The starting design is an antibody Fv that sits against a mostly helical face of its target, a NIPSNAP domain-containing protein. All structures and binding outcomes here are computed predictions, not measurements.

Target: MTSSIDLEQPRMKVTCHVRYVINPEMIEEFEHYAKLWIPLVERFGGQHHGYFLPSEGANDIALALFSFPSLAVYEIYRNNSAKDTACLAAFGYAKKHKFILRYERNFMRPVLG

Starting design: VH: QVQLVQSGAEVKKPGASVKVSCKAFGYTFTGDDIHWVRQAPGQGLEWVGWIYPRDGNTNYAQKFQGRVTMTRDTSISTAYMELSRLRSDDTAVYYCARGNFKDFALDIWGQGTMVTVSS VL: DIQMTQSPSSVSASVGDRVTIACRASESVGTYLNWYQQRPGKAPQLLIYAASQLHSGVPSRFSGSGSGTDFTLTINSLQPEDFATYYCQQTDSDPDTFGGGTKLEIK

Predicted complex (target, then binder):
């Protein structure tokens, strides 16, 4: 039994995996940054699967996973977020405090069961 | 009722140092930057630098590098700016302001501290 | 350092007028551009951030526009309380430089 409001969710055909190398002395700042981005990605049509911060093991690696229906929708997100006031403030904060040392972004095909 | 309250006016001779305080109320002191901006009489605004209270990291405008030191005491939510080897052209009102990361702007300003350097 | 040039340095206007103040950056700052109002003897107050976003409590007669190097602050239908000095500030890179100011005087 499926409610009428449960239809037409677009399939998420691409998952963006971001691997961050962060300054381990600034984990709290990175966590604040991450909390800002979860709803921002969703505002632009993505599904955020969360940020994953150091716990045990390496002290400077963080991961983020979020999905979009397609690379075309991801491209629209990139273009729109570059103009969005909240995204710009978050980018500026990270740029000023330099807690992200480097990152790599990979686009992957999800298999969710 | 977020506010920044600064210490009182100072009169100094050339060559001396001054330390201005800025006490924060009504927000998480360690969550945002504190910037220092000065204004000489009849002149515009001049950025001096910022401090991030959580870790004490600073960045100063080049013209003040070597003469300014910004510090904080998180236990009393207070930031400090110390300027050494004062010259008459350091006479100015010194403001502290909160650098709010949501707006990336100086959204709350202290009342200002007049520092007069005269021989 | 990014230099910020404001024009005009002063302007005389009457209550009800529309005034436009310009700010130019020596290199692109994207939309990392703020506007402040300073009344005589008072601390500056934030008016606009991110080039065009009104700070909480700022009247809608104020507006900002621009990106890159060229920015404007517009005040529609001037009120007596708007006679002040206005500063732009870039926050794209340290030092967070201010423009030289524009003094808005009653005619």
């Amino acid at each position: 039994m499926t409610s009428s409001i449960d239809l037409e969710q677009p399939r998420m055909k691409v998952t963006c995996h971001v691997r961050y190398v962060i300054n381990p002395e600034m984990i709290e700042e990175f966590e604040h940054y991450a909390k800002l981005w979860i709803p921002l990605v969703e505002r632009f049509g993505g599904q955020h699967h969360g940020y994953f911060l150091p716990s045990e093991g390496a002290n400077d690696i963080a991961l983020a996973l979020f999905s979009f229906p397609s690379l075309a929708v991801y491209e629209i997100y990139r273009n729109n977020s570059a103009k969005d006031t909240a995204c710009l403030a978050a980018f500026g904060y990270a740029k000023k405090h330099k807690f992200i040392l480097r990152y790599e972004r990979n686009f992957m095909r999800p298999v969710l069961g | 009722q977020v506010q920044l309250v600064q210490s009182g006016a100072e009169v100094k001779k050339p060559g001396a140092s001054v330390k201005v305080s800025c006490k924060a109320f009504g927000y998480t002191f360690t969550g945002d930057d504190i910037h220092w901006v000065r204004q000489a009489p009849g002149q515009g605004l001049e950025w001096v630098g910022w401090i991030y209270p959580r870790d004490g990291n600073t960045n100063y405008a080049q013209k003040f590098q070597g003469r300014v030191t910004m510090t904080r005491d998180t236990s009393i939510s207070t930031a400090y700016m110390e300027l050494s080897r004062l010259r008459s052209d350091d006479t100015a009102v010194y403001y502290c302001a909160r650098g709010n990361f949501k707006d990336f702007a100086l959204d709350i300003w202290g009342q200002g501290t007049m520092v007069t350097v005269s021989s | 350092d990014i230099q910020m040039t404001q024009s005009p340095s002063s302007v005389s206007a009457s209550v009800g007028d529309r005034v436009t103040i310009a700010c130019r950056a020596s290199e692109s700052v994207g939309t990392y551009l703020n506007w402040y109002q300073q009344r005589p003897g008072k601390a500056p107050q934030l008016l606009i951030y991110a080039a065009s976003q009104l700070h909480s409590g700022v009247p809608s007669r104020f507006s900002g526009s621009g990106s890159g190097t060229d920015f404007t602050l517009t005040i529609n239908s001037l009120q007596p309380e708007d006679f002040a000095t206005y500063y732009c500030q870039q926050t794209d890179s340290d030092p967070d430089t201010f423009g030289g100011g524009t003094k808005l005087e009653i005619k």

Numbering runs sequentially along each chain. Binder residues are marked VH or VL, and unmarked ones belong to the target.

VH F101 and VH F104 lie along the target's helices, with the latter covering A89, G92 and K96. VH W50, VH Y52 and VH D33 gather around H97, while VH R54 pairs with E28 and E29. VL D92 forms a salt bridge with K95, as VL D94 and VL D96 do with K96. VL Y32 rests on L88, and VL Y49 and VL Q53 on T85.

## Round 1: VL 31 and 94

How would VL T31->A with VL D94->F change the interaction with the target? It is predicted to weaken it greatly.

The threonine in CDR-L1 only grazes L88, but the aspartate in CDR-L3 pairs with K96, and phenylalanine cannot supply that charge. Losing the salt bridge is a plausible cause, though the edits come together and the variant cannot be placed reliably on the target.

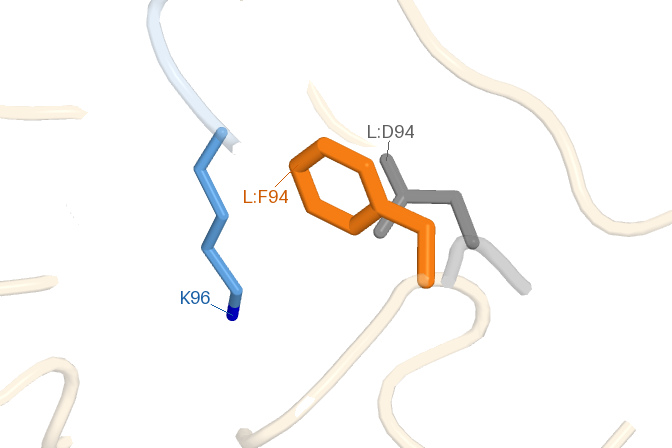
VL D94->F beside target K96, with the old side chain gray, the new one orange and the target blue. Throughout, dashed lines are the polar contacts of just the one model drawn; only those that persist from model to model count as bonds in the text.

## Round 2: VH 103

Does VH D103->L strengthen the binder's hold? Yes, predicted binding strengthens, and this variant becomes the current lead.

Either side chain at this CDR-H3 position merely brushes A89, so the contacts do not explain the gain. Perhaps an uncharged residue is easier to accommodate near a nonpolar patch.

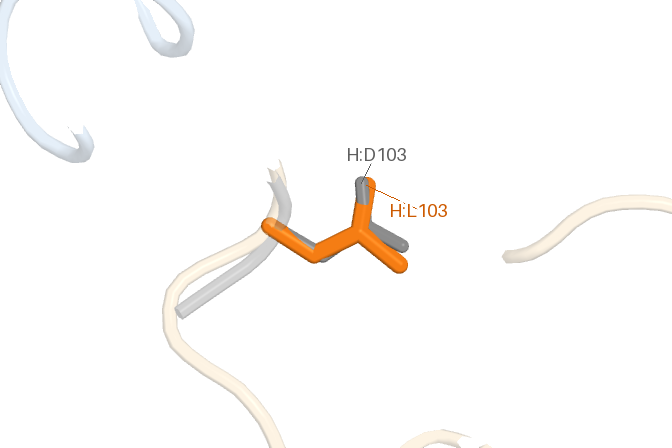
VH D103->L, with no target residue near enough to draw.

## Round 3: VL 31 and 92

Does the variant with VL T31->L and VL D92->E bind more tightly than the current lead? Yes, it is predicted to, and both edits carry forward.

Leucine settles against L88, which threonine hardly reached. Glutamate keeps the aspartate's salt bridge and backbone hydrogen bond to K95, and VL Y32 gains a hydrogen bond to the backbone of G92. Better hydrophobic packing may contribute, but neither edit is tested alone.

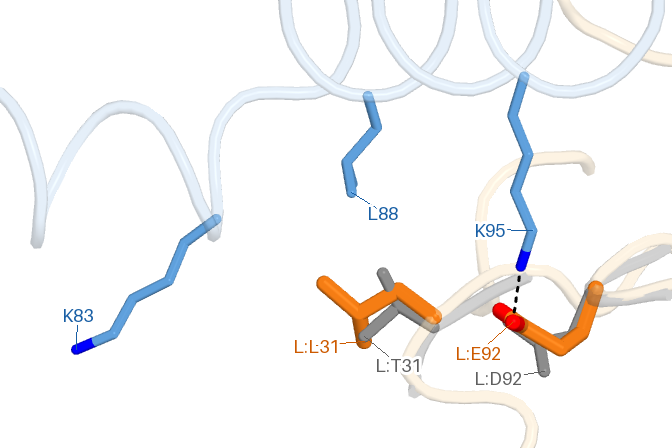
VL T31->L and VL D92->E with target K83, L88 and K95.

## Round 4: VH 50 and VL 92

What do VH W50->R and VL E92->D do to affinity? They lower computed affinity sharply.

The tryptophan in CDR-H2 lies against K96 and H97, whereas arginine brings a positive charge close to the positive K96. VH D33 also loses its hydrogen bond to H97, and VH F104 its contact with A89. The VL reversion keeps its bonds to K95, so repulsion and lost packing at VH 50 seem the likelier causes.

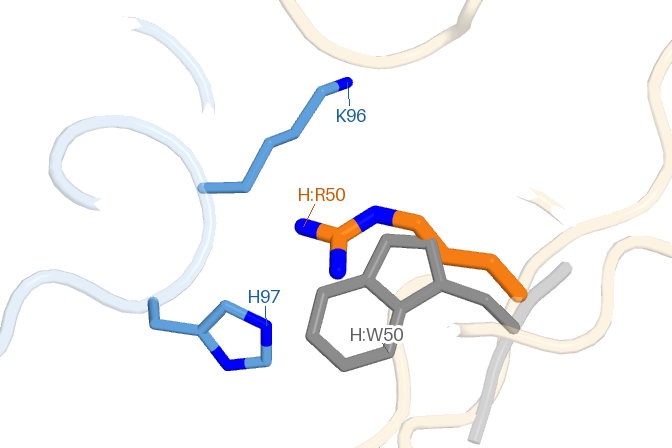
VH W50->R with target K96 and H97.

## Round 5: VH 52

How would VH Y52->E change the interaction? It would be expected to weaken it severely.

This CDR-H2 tyrosine hydrogen-bonds to E29 and leans on both E29 and H97. Glutamate keeps the packing and even forms hydrogen bonds to Y93 and H97, but it sets one acid beside another, and VH R54 loses its salt bridge to E29. The charge penalty apparently outweighs the new bonds.

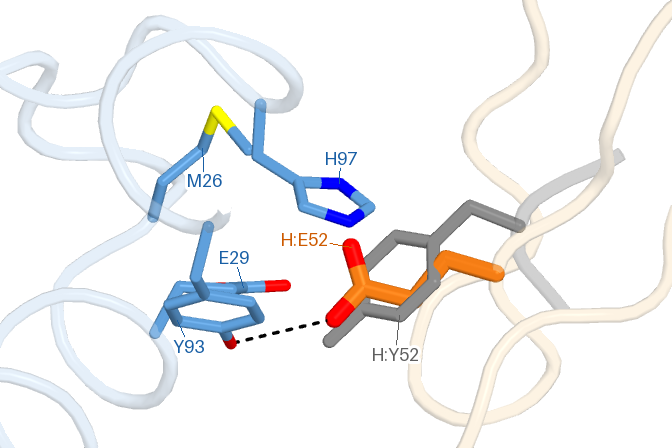
VH Y52->E among target M26, E29, Y93 and H97.

## Round 6: VH 33 and 104

Do VH D33->T and VH F104->E strengthen the hold on the target? No, predicted binding gets far weaker.

In the current lead, the CDR-H1 aspartate hydrogen-bonds to H97 and the CDR-H3 phenylalanine covers A89, G92 and K96. The variant has no dependable modelled placement, so its contacts are unknown. Burying a charge against alanine and glycine would probably be costly, but either edit could contribute.

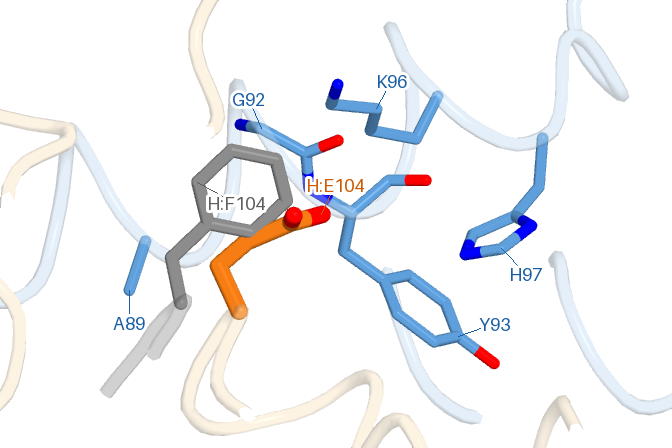
VH F104->E with target A89, G92, Y93, K96 and H97.

## Round 7: VH 52

Does the VH Y52->I variant bind more tightly than the current lead? No, modelled binding is essentially unchanged, and tyrosine stays.

Isoleucine still fits against E29 and H97, without the hydrogen bond to E29. VH R54 gains contact with H32 but loses its salt bridge to E28, and VL E92 loses its backbone bond to K95. Set beside round 5, this suggests that the position needs uncharged bulk more than it needs a hydroxyl.

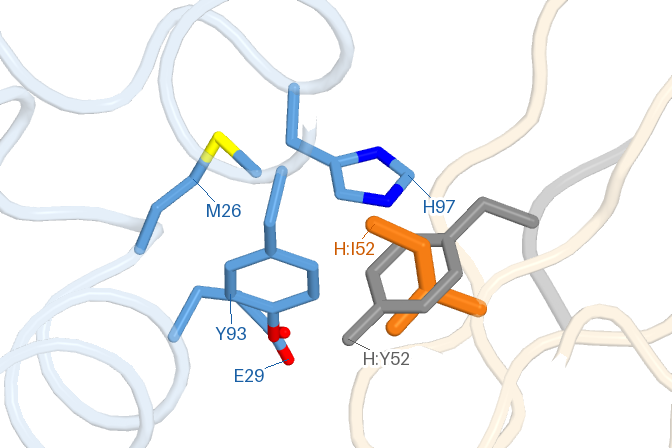
VH Y52->I among target M26, E29, Y93 and H97.

## Round 8: VH 103

What does VH L103->V do to affinity? It leaves predicted affinity about the same, so leucine remains.

Valine, like leucine, only skims A89. That the two do equally well suggests that round 2 owed more to replacing aspartate than to leucine's particular shape.

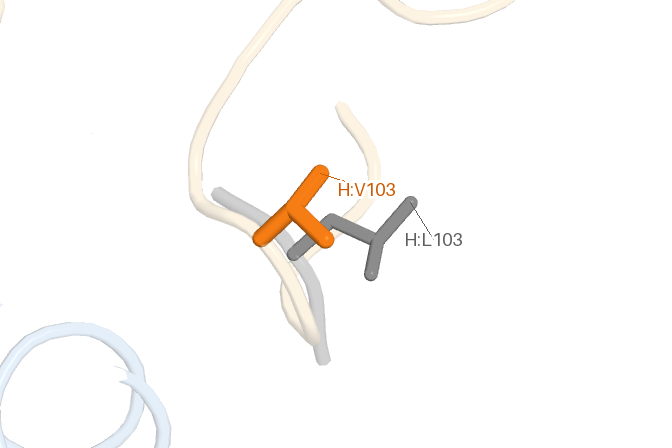
VH L103->V, with no target residue close enough to show.

## Round 9: VH 104

How would VH F104->N change the interaction? It is computed to weaken it greatly.

The ring spans A89, G92 and K96, while asparagine finds no lasting contact, and VL Y32 loses its bond to the G92 backbone. Having no side chain, glycine leaves a shallow hollow on a helix. A broad ring can fill such a space, and a small polar amide probably cannot.

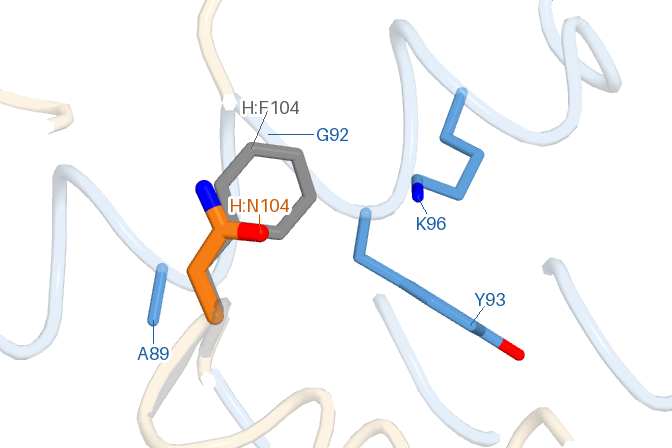
VH F104->N with target A89, G92, Y93 and K96.

## Round 10: VH 52 and 102

Do VH Y52->F and VH K102->F strengthen the binder's grip? No, predicted binding gets weaker.

At VH 52, phenylalanine stays against E29 and H97 but gives up the hydrogen bond. In CDR-H3, the other new ring reaches L36, where lysine had only grazed A89. Since isoleucine did without that same hydrogen bond, we cannot simply blame the missing hydroxyl, and the contacts leave the loss unexplained.

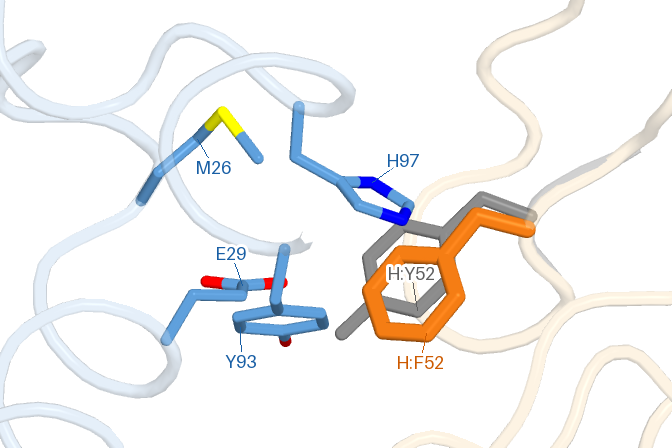
VH Y52->F among target M26, E29, Y93 and H97.

## Round 11: VL 31 and 96

With VL L31->N and VL D96->E, is binding tighter than in the current lead? No, it is modelled as weaker.

Asparagine still meets L88, and glutamate in CDR-L3 still pairs with K96. That lysine's other partners shift, however: VL D94 loses its salt bridge, VH D33 gains one, and VH H35 gains a hydrogen bond. The cost could lie in this rearrangement or in giving L88 a polar neighbour.

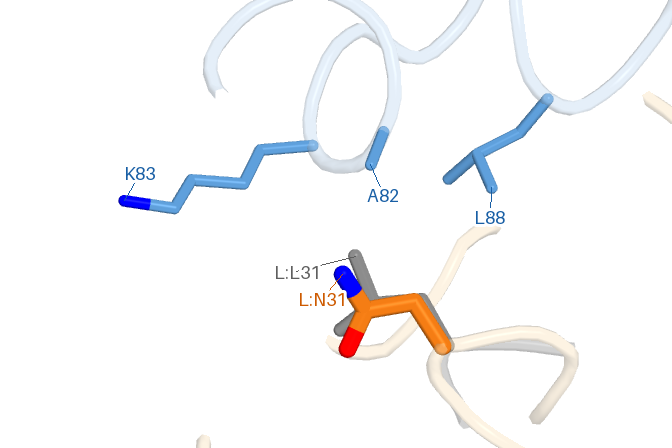
VL L31->N with target A82, K83 and L88.

## Round 12: VH 101 and VL 92

What do VH F101->L and VL E92->D do to affinity? They are predicted to lower it.

Leucine in CDR-H3 keeps the contact with Y93, and aspartate keeps the bonds to K95. Elsewhere, VH Y52 loses its hydrogen bond to E29, and VL Y32 its bond to the G92 backbone. Smaller side chains may seat the loops differently, though we cannot separate the edits.

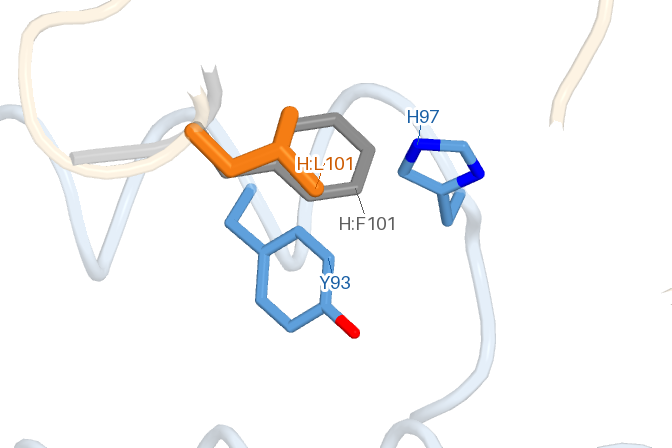
VH F101->L with target Y93 and H97.

## Round 13: VH 33 and 104

How would VH D33->Y with VH F104->Y change the interaction? It would be expected to weaken it.

VH Y33 keeps a hydrogen bond to H97 and adds packing against K96 and H97. VH Y104 keeps the ring's contacts and bonds to the G92 backbone. Nearby, VH N57 gains a bond to H97, but VH Y52 leaves E29 for Y93 and VH R54 stops resting on E28. The added bulk may disturb CDR-H2 more than the new contacts repay.

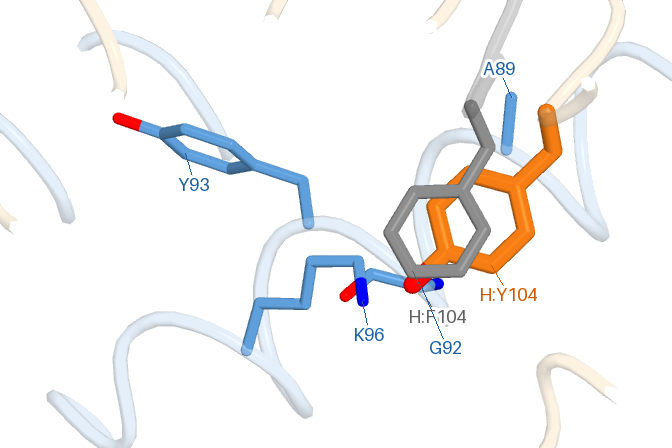
VH F104->Y with target A89, G92, Y93 and K96.

## Round 14: VH 50 and 103

Do VH W50->Y and VH L103->T strengthen the hold? No, computed binding gets weaker.

Tyrosine keeps the tryptophan's contact with K96 but misses H97, while threonine, like leucine, scarcely meets A89. VH R54 also loses its packing against E28, and VL Y32 its bond to G92. The smaller ring is a reasonable suspect, although added polarity at VH 103 may matter too.

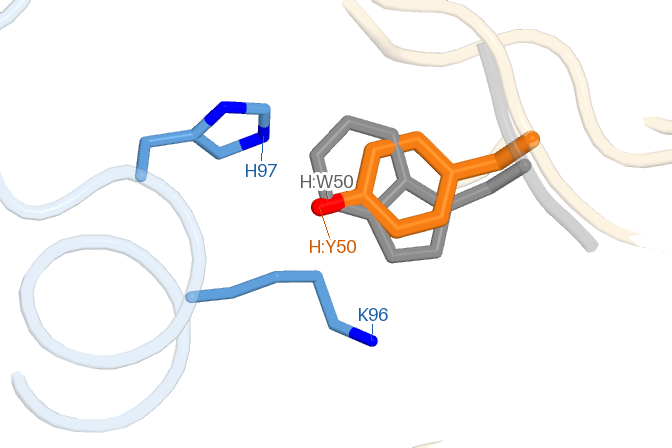
VH W50->Y with target K96 and H97.

## Round 15: VL 53

Does the VL Q53->T variant bind more tightly than the current lead? Yes, predicted binding is tighter, and the edit is kept.

Glutamine in CDR-L2 simply rests against T85, whereas threonine also hydrogen-bonds to it. Its short, less flexible side chain may hold the hydroxyl in a useful place. Farther off, VH F104 gains contact with Y93, and VH R54 trades packing against E28 for a hydrogen bond to the E25 backbone.

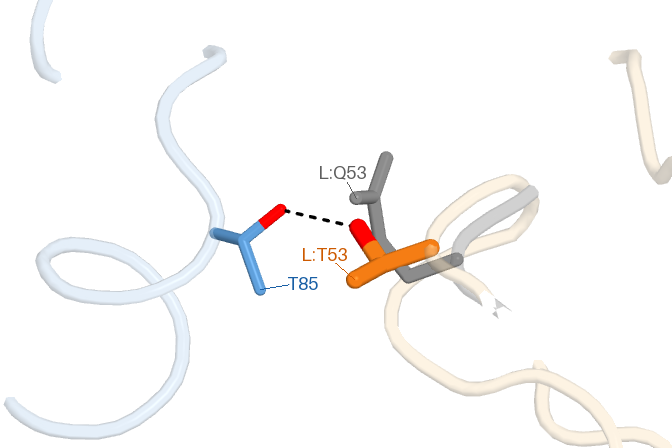
VL Q53->T beside target T85.

## Round 16: VH 104 and VL 49

What do VH F104->V and VL Y49->F do to affinity? They lower predicted affinity steeply.

Valine reaches only A89, giving up G92, Y93 and K96, while the framework ring at VL 49 still lies against T85. VH W50 loses contact with H97, VL Y32 its bond to G92, and VL T53 its packing against T85. Given round 9, the missing VH ring is probably the main cause.

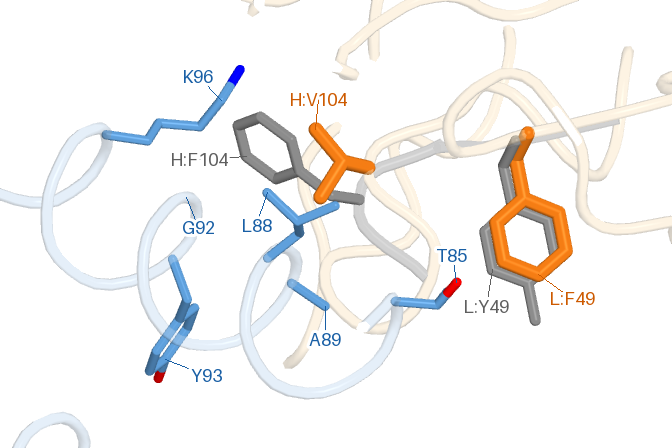
VH F104->V and VL Y49->F with target T85, L88, A89, G92, Y93 and K96.

## Round 17: VH 104

How would VH F104->T change the interaction? It is predicted to weaken it greatly.

Threonine only brushes L88 and A89, where phenylalanine covered A89, G92, Y93 and K96, and VH W50 again loses H97. Valine and threonine have similar shapes but different polarity, so lack of size looks like the shared problem.

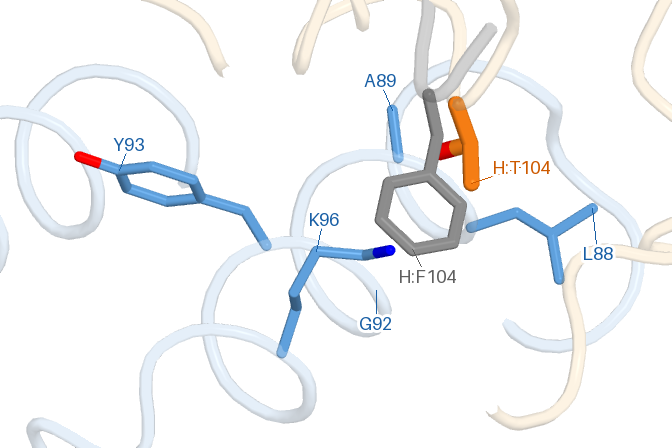
VH F104->T with target L88, A89, G92, Y93 and K96.

## What the target wants

The best design overall is the lead from round 15, carrying VH D103->L, VL T31->L, VL D92->E and VL Q53->T. It is predicted to bind far better than the start, and its interface is modelled with confidence.

Final design: VH: QVQLVQSGAEVKKPGASVKVSCKAFGYTFTGDDIHWVRQAPGQGLEWVGWIYPRDGNTNYAQKFQGRVTMTRDTSISTAYMELSRLRSDDTAVYYCARGNFKLFALDIWGQGTMVTVSS VL: DIQMTQSPSSVSASVGDRVTIACRASESVGLYLNWYQQRPGKAPQLLIYAASTLHSGVPSRFSGSGSGTDFTLTINSLQPEDFATYYCQQTESDPDTFGGGTKLEIK

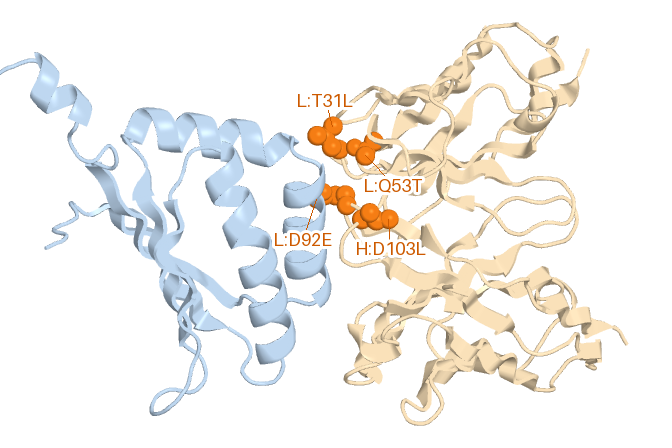
The final complex, with the target pale blue, the binder pale orange and the side chains that differ from the start as orange spheres.

The predictions favor an aromatic centre. The clearest case is phenylalanine at VH 104, lying across the target helix at G92. Tryptophan at VH 50, against K96 and H97, and phenylalanine at VH 101, against Y93, also seem preferred, though that evidence comes from paired edits.

Around this centre, the favored design matches the target's charges and polar groups: acids at VL 92, 94 and 96 face K95 and K96, VH R54 faces E28 and E29, and VH D33 bonds to H97. The predictions also favor tyrosine or isoleucine at VH 52, leucine or valine at VH 103, threonine at VL 53, and leucine at VL 31 together with glutamate at VL 92.

They argue against small or charged side chains at VH 104, an acid beside E29 and a positive charge beside K96. Nor do they reliably reward extra contacts, so each edit is best judged together with what happens to its neighbours.